# Substitutions in a minibinder against a Cardiobacterium acetyltransferase

The target is a GNAT family N-acetyltransferase from Cardiobacterium.

Target sequence: MMFVIRPDNDAQYSRLIQNRLRATNRERCAWLRANPSAAETRNFLAFDGRQLIGGAVGFVRFGWYFLDLLYVDAAYRNRGIGRQLLTAAEHFASDRQLVGVRLDTADFQARGFYEKMGYTLFGELADCPPGHTLYFFHKTFTQPKEKP

Starting binder sequence: SVIEITEDPGLSGASALRLLIQMIEERLKDPDLSPAERREYEQTLAMFQERLRMYENGMYGFDF

The two are predicted to dock like this:
């Protein structure tokens, strides 16, 4: 055996591997070749005047907006700012003709908020963290139906 | 004051997290925070710092 396997957390190597995987994916998937901006970051920040008070951090991948986090400063909660941030991300995703928005949230986080915002549960992972459940939600975009 | 939501297409996820971290660090300078408020900000800060390391290492999430 001439191969070496070792632990290594150097970001230089992870970036190299990601770049090579991206190239391989484009070789294997016509949709990705036609849509080369698949790893685009897109964030939405909330300000009170010049003061940052929250944000939605995420990225476009595989025709979806992946919402990584949604945060509102504790002093500014219950004023609809989280809804505004999520709505901004949804409008961007819809305007970009993405399939939808997807996220995960733990059972001690804001599951009810996403359900109220029309998200659909599609998976869960027990003990993530141990003793708690991580929930996976998405919302897809459809053309409005005109009612005669 | 007027609450504004801005989209920044040039701002990386790491850069957005750094801004949120700075906001939390500024909140933690308030000597009048209750113990519960301080604990929440500290927990949030730790979570954001770990997430920032993932972004900086290029190891976040899914295949590219």

Every structure here is computed, and every statement about binding is a prediction drawn from those structures, with nothing measured.

## Step 1: Asp63 to Glu

For the Asp63 to Glu variant, predicted binding is about the same. Asp63, in the binder's C-terminal loop, only grazes target Arg61 and Phe62. The longer glutamate reaches target Ala39, but binder Phe64 loses its backbone hydrogen bond to target Asn25, so the effects may cancel. The starting sequence remains the working design.

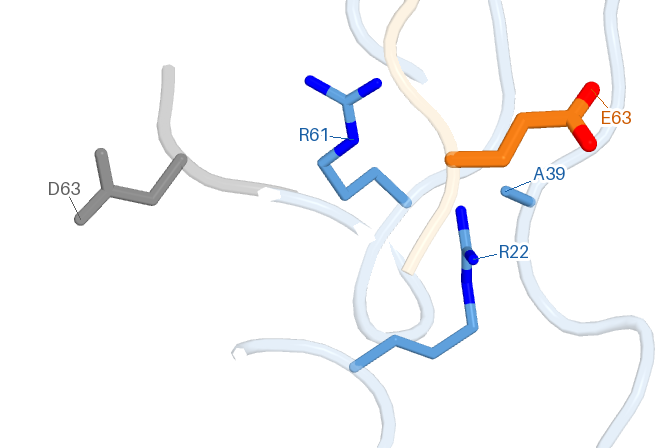
Asp63 to Glu, with the old binder overlaid on the new pose, showing the old side chain in gray, the new in orange, and target Arg22, Ala39 and Arg61 in blue. Only one of the repeated predictions is pictured each time, with dashes for its possible hydrogen bonds; the text goes by what most predictions agree on, which may be fewer bonds.

## Step 2: Leu11 to Ile

Leu11 to Ile is predicted to be neutral for binding. This loop residue keeps its backbone hydrogen bond to target Asn43 but stops packing against target Leu45, which suggests that the side-chain contact contributes little. Leu11 stays.

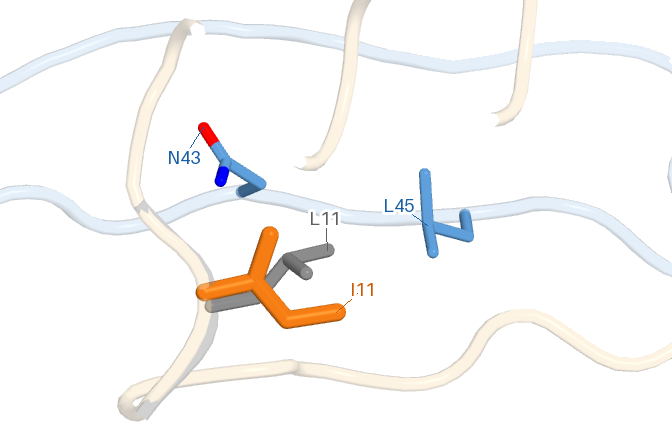
Leu11 to Ile, beside target Asn43 and Leu45.

## Step 3: Ile3 to Val

With Ile3 to Val, the modelled association seems to hold. Near the binder's N-terminus, the smaller valine lets go of target Asp48 but still meets target Ile53 and Ile81, probably the contacts that matter for a hydrophobic side chain. Ile3 is retained.

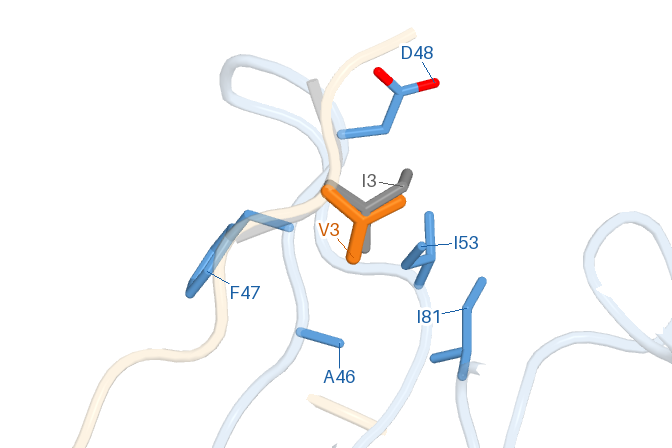
Ile3 to Val, with target residues including Asp48, Ile53 and Ile81.

## Step 4: Tyr55 to Met

The Tyr55 to Met variant is expected to bind no differently. Tyr55, in the binder's second helix, packs against target Asp68 and hydrogen-bonds to it, whereas methionine has no hydroxyl and hardly reaches it. Shifts elsewhere may compensate, including a new backbone hydrogen bond from binder Gly61 to target Arg61. Tyr55 stays.

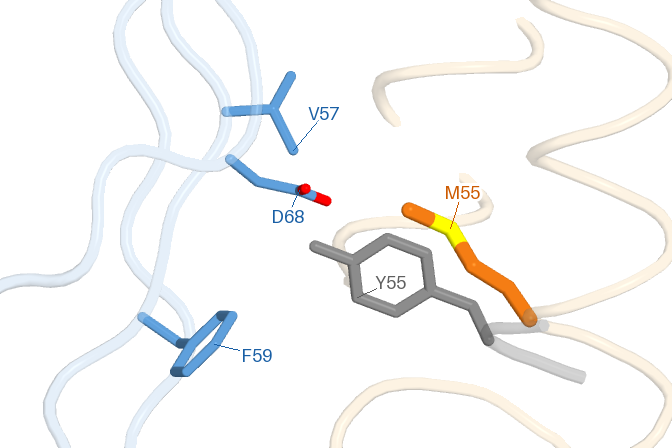
Tyr55 to Met, near target Val57, Phe59 and Asp68.

## Step 5: Phe62 to Pro

Phe62 to Pro is predicted to be favorable for binding. In the binder's C-terminal loop, phenylalanine only brushes target Arg61, while proline rests against target Ala39 and Phe59. Binder Phe64 gains a backbone hydrogen bond to target Arg61, although binder Tyr60 leaves target Phe59. Proline restricts the backbone and may hold the loop in a shape that suits this surface. Pro62 enters the working design.

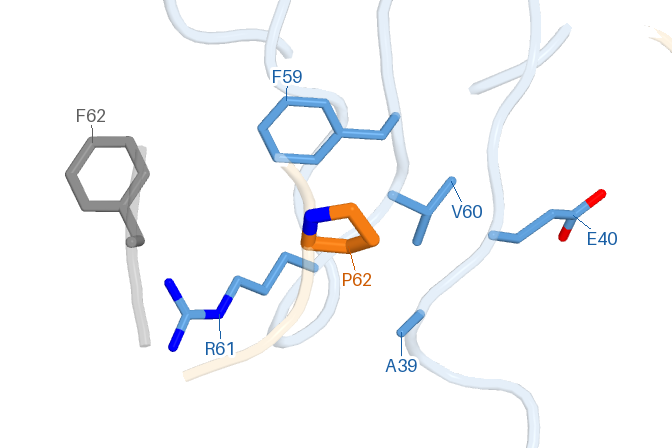
Phe62 to Pro, with the old binder overlaid on the new pose, near target Ala39, Glu40, Phe59 and Arg61.

## Step 6: Glu7 to Asp and Tyr60 to Lys

With Glu7 to Asp and Tyr60 to Lys, the computed association seems to improve. Asp7, just after the binder's strand, preserves the salt bridge to target Arg42 and the packing against it and target Phe44. In the C-terminal loop, Tyr60 by now makes only marginal contact with target Asp68, whereas Lys60 packs against it and forms a salt bridge. That charge pairing is a plausible cause, but neither substitution is tested alone. Both are carried forward.

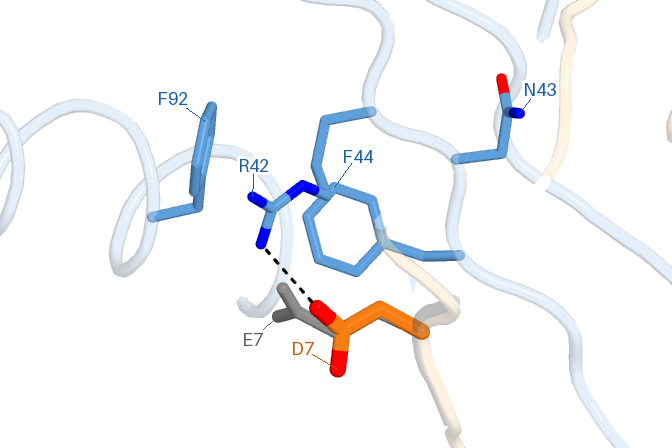
Glu7 to Asp, with target Arg42, Asn43, Phe44 and Phe92.

## Step 7: Phe64 to Arg

For the Phe64 to Arg variant, predicted binding is essentially unchanged. Either residue at the binder's C-terminus lies against target Gln18 and makes a backbone hydrogen bond to target Arg61, so an aromatic ring appears unnecessary. The working design keeps Phe64.

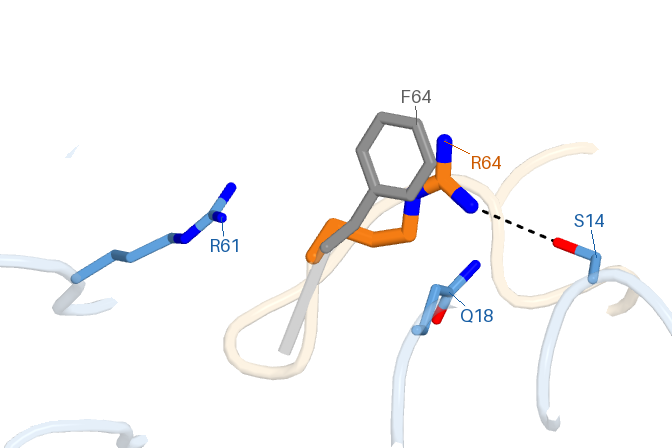
Phe64 to Arg, beside target Ser14, Gln18 and Arg61.

## Step 8: Ile3 to Val and Ile24 to Val

Together, Ile3 to Val and Ile24 to Val are neutral for predicted binding. Val3 again loses target Asp48, and Val24, in the first helix, largely withdraws from target Tyr71. Binder Met47 picks up target Leu69, perhaps offsetting the lost packing. Neither substitution is kept.

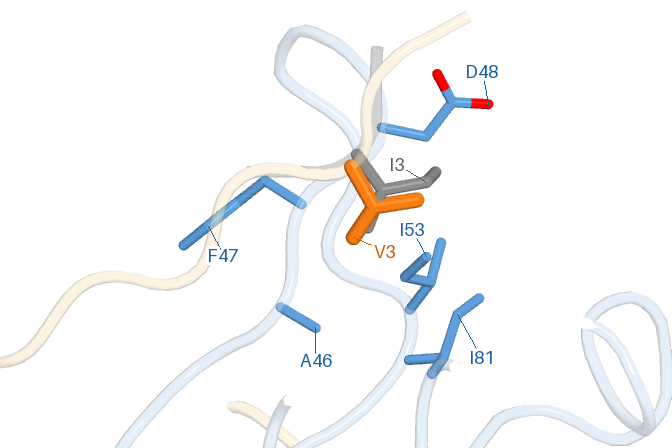
Ile3 to Val, near target Ala46, Asp48, Ile53 and Ile81.

## Step 9: Phe48 to Leu

With Phe48 to Leu, the modelled association appears to hold. From the second helix, phenylalanine covers target Leu69 and Tyr71, while leucine reaches only Leu69. New packing of binder Met23 against target Asp73 and binder Met47 against target Leu69 may make up the difference. Phe48 remains.

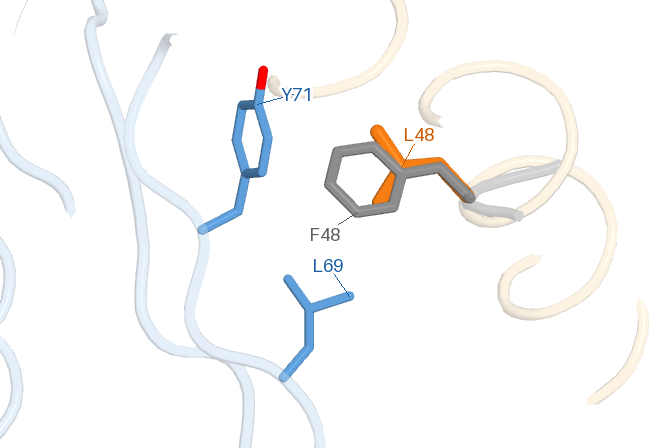
Phe48 to Leu, with target Leu69 and Tyr71.

## Step 10: Gly13 to Asn

The Gly13 to Asn variant is predicted to bind better. Gly13, early in the first helix, has no side chain and scarcely contacts the target. Asparagine packs against target Thr41 and Val57 and hydrogen-bonds to target Asn43 and the backbone of target Gly58. Binder Tyr55 also gains contact with target Phe59. The amide probably helps by filling unused space while pairing with polar groups on the target's strands. Asn13 joins the working design.

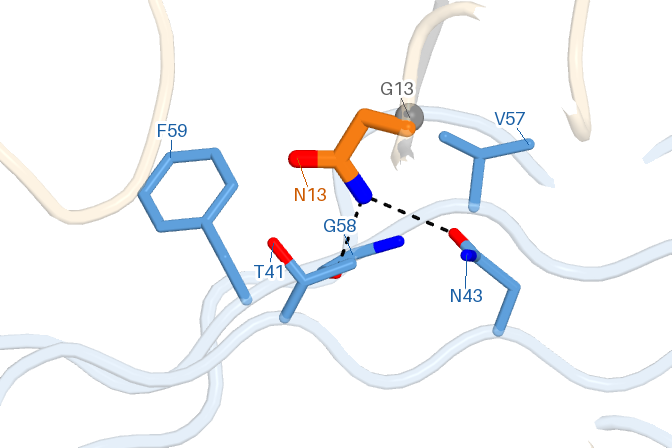
Gly13 to Asn, among target Thr41, Asn43, Val57, Gly58 and Phe59.

## Step 11: Asp7 to Gln

Asp7 to Gln is computed to be neutral for binding. The loop's salt bridge to target Arg42 becomes a hydrogen bond, and packing against target Arg42 and Phe44 persists. A polar partner for the arginine seems sufficient, even without a negative charge. Asp7 stays.

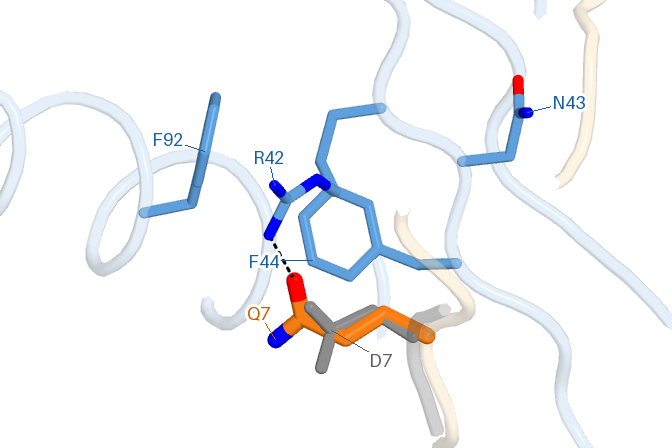
Asp7 to Gln, near target Arg42, Asn43, Phe44 and Phe92.

## Step 12: Leu11 to Pro and Leu19 to Tyr

With Leu11 to Pro and Leu19 to Tyr, the predicted association seems to deteriorate. Pro11 retains the loop's backbone hydrogen bond to target Asn43, and Tyr19, in the first helix, packs against target Leu45, which Leu19 only skims. These contacts do not explain the decline. Proline may strain the loop or tyrosine may fit poorly, but the effects cannot be separated. Both leucines stay.

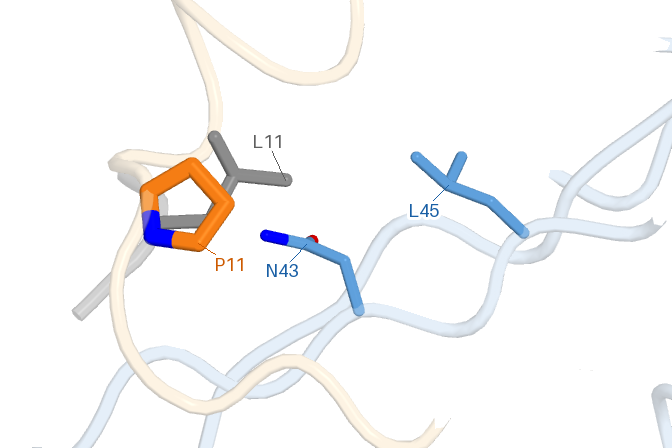
Leu11 to Pro, beside target Asn43 and Leu45.

## Step 13: Leu17 to Phe

For the Leu17 to Phe variant, modelled binding is about the same. In the first helix, leucine is just within reach of target Leu69, while the larger ring packs against target Val57 and Leu69. Binder Leu20 loses target Leu52, however, so the added bulk may mostly redistribute the packing. Leu17 is retained.

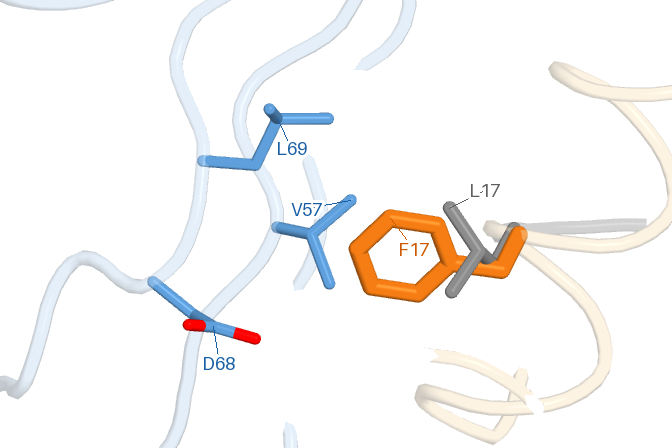
Leu17 to Phe, with target Val57, Asp68 and Leu69.

## Step 14: Val2 to Thr and Glu56 to Asp

The combination of Val2 to Thr and Glu56 to Asp is expected to be neutral for binding. Near the N-terminus, binder position 2 only grazes target Phe47, Asp48 and Gly49, before and after. Position 56, in the second helix, is similarly peripheral to target Arg15, so there is probably little to gain or lose. Neither substitution is adopted.

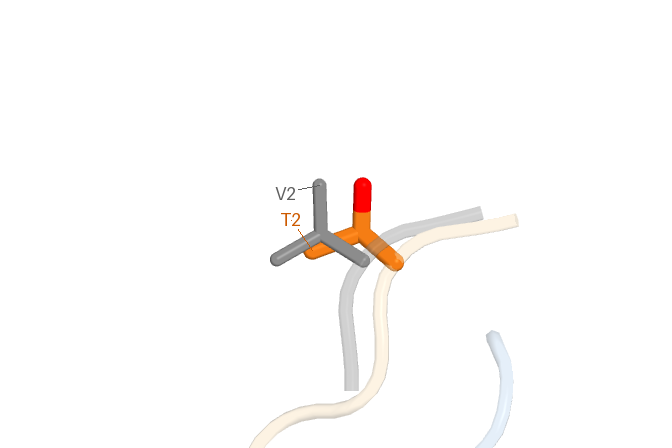
Val2 to Thr, with no target residue close enough to be drawn.

## Step 15: Tyr41 to Trp and Asp63 to Ala

With Tyr41 to Trp and Asp63 to Ala, the computed association seems to weaken. In the second helix, tryptophan spreads over target Tyr71, Asp73 and Ala74 but gives up tyrosine's hydrogen bond to Asp73. Binder Arg27 also stops packing against that aspartate, and binder Leu20 against target Leu52.

Ala63 stays at the margin of the interface, but removes a negative charge near target Arg22 and Arg61. Either polar loss could outweigh the wider packing, and the pairing leaves the cause open. Tyr41 and Asp63 remain.

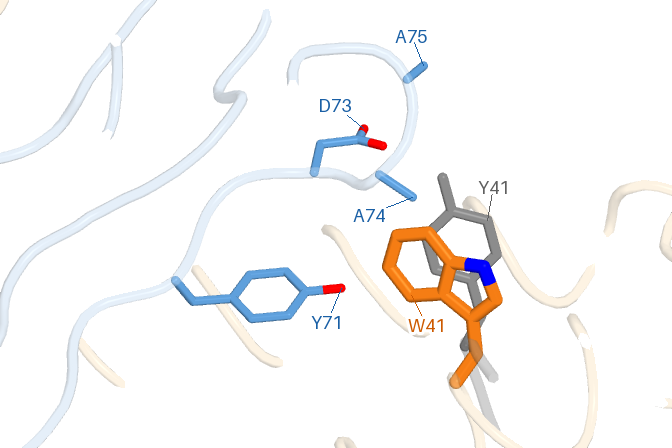
Tyr41 to Trp, near target Tyr71, Asp73, Ala74 and Ala75.

## Step 16: Arg51 to Asn

The Arg51 to Asn variant is predicted to bind no differently. Arg51, in the second helix, packs against target Asp68, forms a salt bridge with it and hydrogen-bonds to its backbone. Asparagine gives up nearly all of this, so the contacts do not account for the outcome, though binder Tyr55 and Lys60 may engage the aspartate well enough. Arg51 stays.

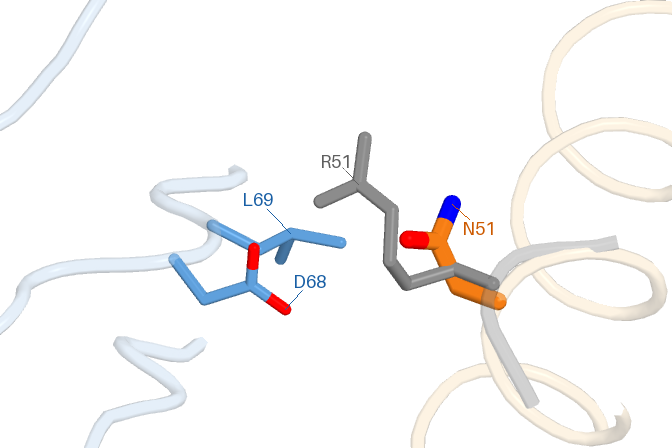
Arg51 to Asn, beside target Asp68 and Leu69.

## Step 17: Ile3 to Val and Ser12 to Thr

Ile3 to Val with Ser12 to Thr is neutral for modelled binding. Val3 again keeps target Ile53 and Ile81 while losing target Asp48. Binder loop position 12 hydrogen-bonds to target Asn43 through its backbone, which likely explains why threonine serves as well as serine. The working design is unchanged.

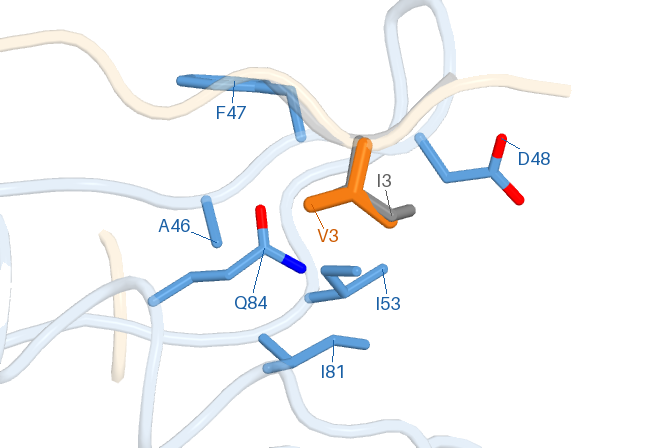
Ile3 to Val, with target residues including Asp48, Ile53, Ile81 and Gln84.

## Step 18: Leu20 to Ile

With Leu20 to Ile, the predicted association seems to hold. The differently branched side chain in the first helix trades target Leu52 and Gly54 for target Gly55 and Tyr71, apparently an even exchange. Leu20 is kept.

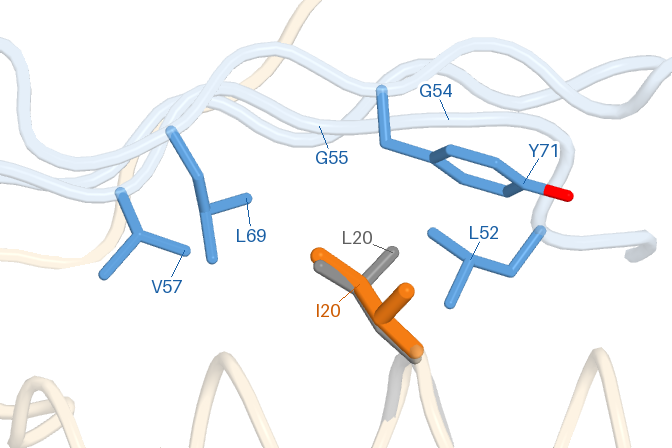
Leu20 to Ile, among target Leu52, Gly54, Gly55 and Tyr71.

## The resulting design

The best design carries Glu7 to Asp, Gly13 to Asn, Tyr60 to Lys and Phe62 to Pro. It is predicted to bind far better than the starting design, and its interface is modelled with confidence.

Final binder sequence: SVIEITDDPGLSNASALRLLIQMIEERLKDPDLSPAERREYEQTLAMFQERLRMYENGMKGPDF

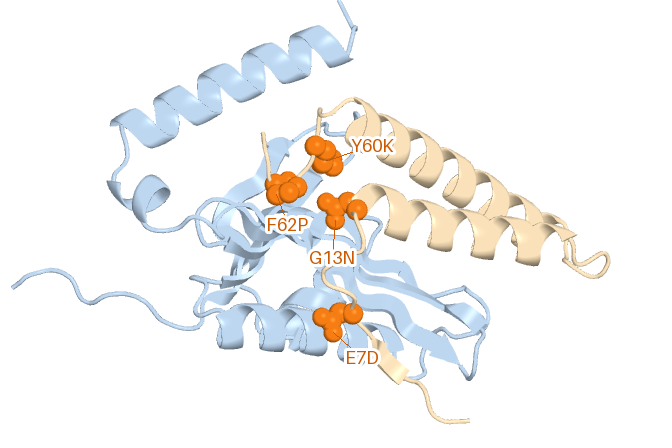
The whole final complex, with the target in pale blue, the binder in pale orange, and side chains that differ from the start as orange spheres.

## What this target wants from a binder

The predictions favor a short strand paired with the target's sheet, where binder Glu4 and Thr6 make backbone hydrogen bonds with target Phe47 and Leu45. Hydrophobic side chains at binder positions 3 and 5 pack alongside, and an acid or amide at position 7 meets target Arg42.

On the binder's helices, Leu20, Met23, Ile24 and Phe48 cover the surface around target Leu52, Ile53, Leu69 and Tyr71. The conservative hydrophobic substitutions tried here leave predicted binding level. Binder Arg27 and Tyr41 engage target Asp73, and binder Glu40 pairs with target Arg77.

Each predicted gain involves a position that previously made little contact. The models favor asparagine at binder position 13, for packing and hydrogen bonding, and proline at 62, against target Ala39 and Phe59. They also favor lysine at 60, facing target Asp68, though it is tested only together with Asp7. Binder Arg51 and Tyr55 meet the same aspartate, but each appears individually replaceable.

The combinations to avoid, on these predictions, are Pro11 with Tyr19 and Trp41 with Ala63. Both add aromatic packing yet fare worse, and Phe17 adds it without benefit, so extra bulk alone seems a poor guide to a better binder.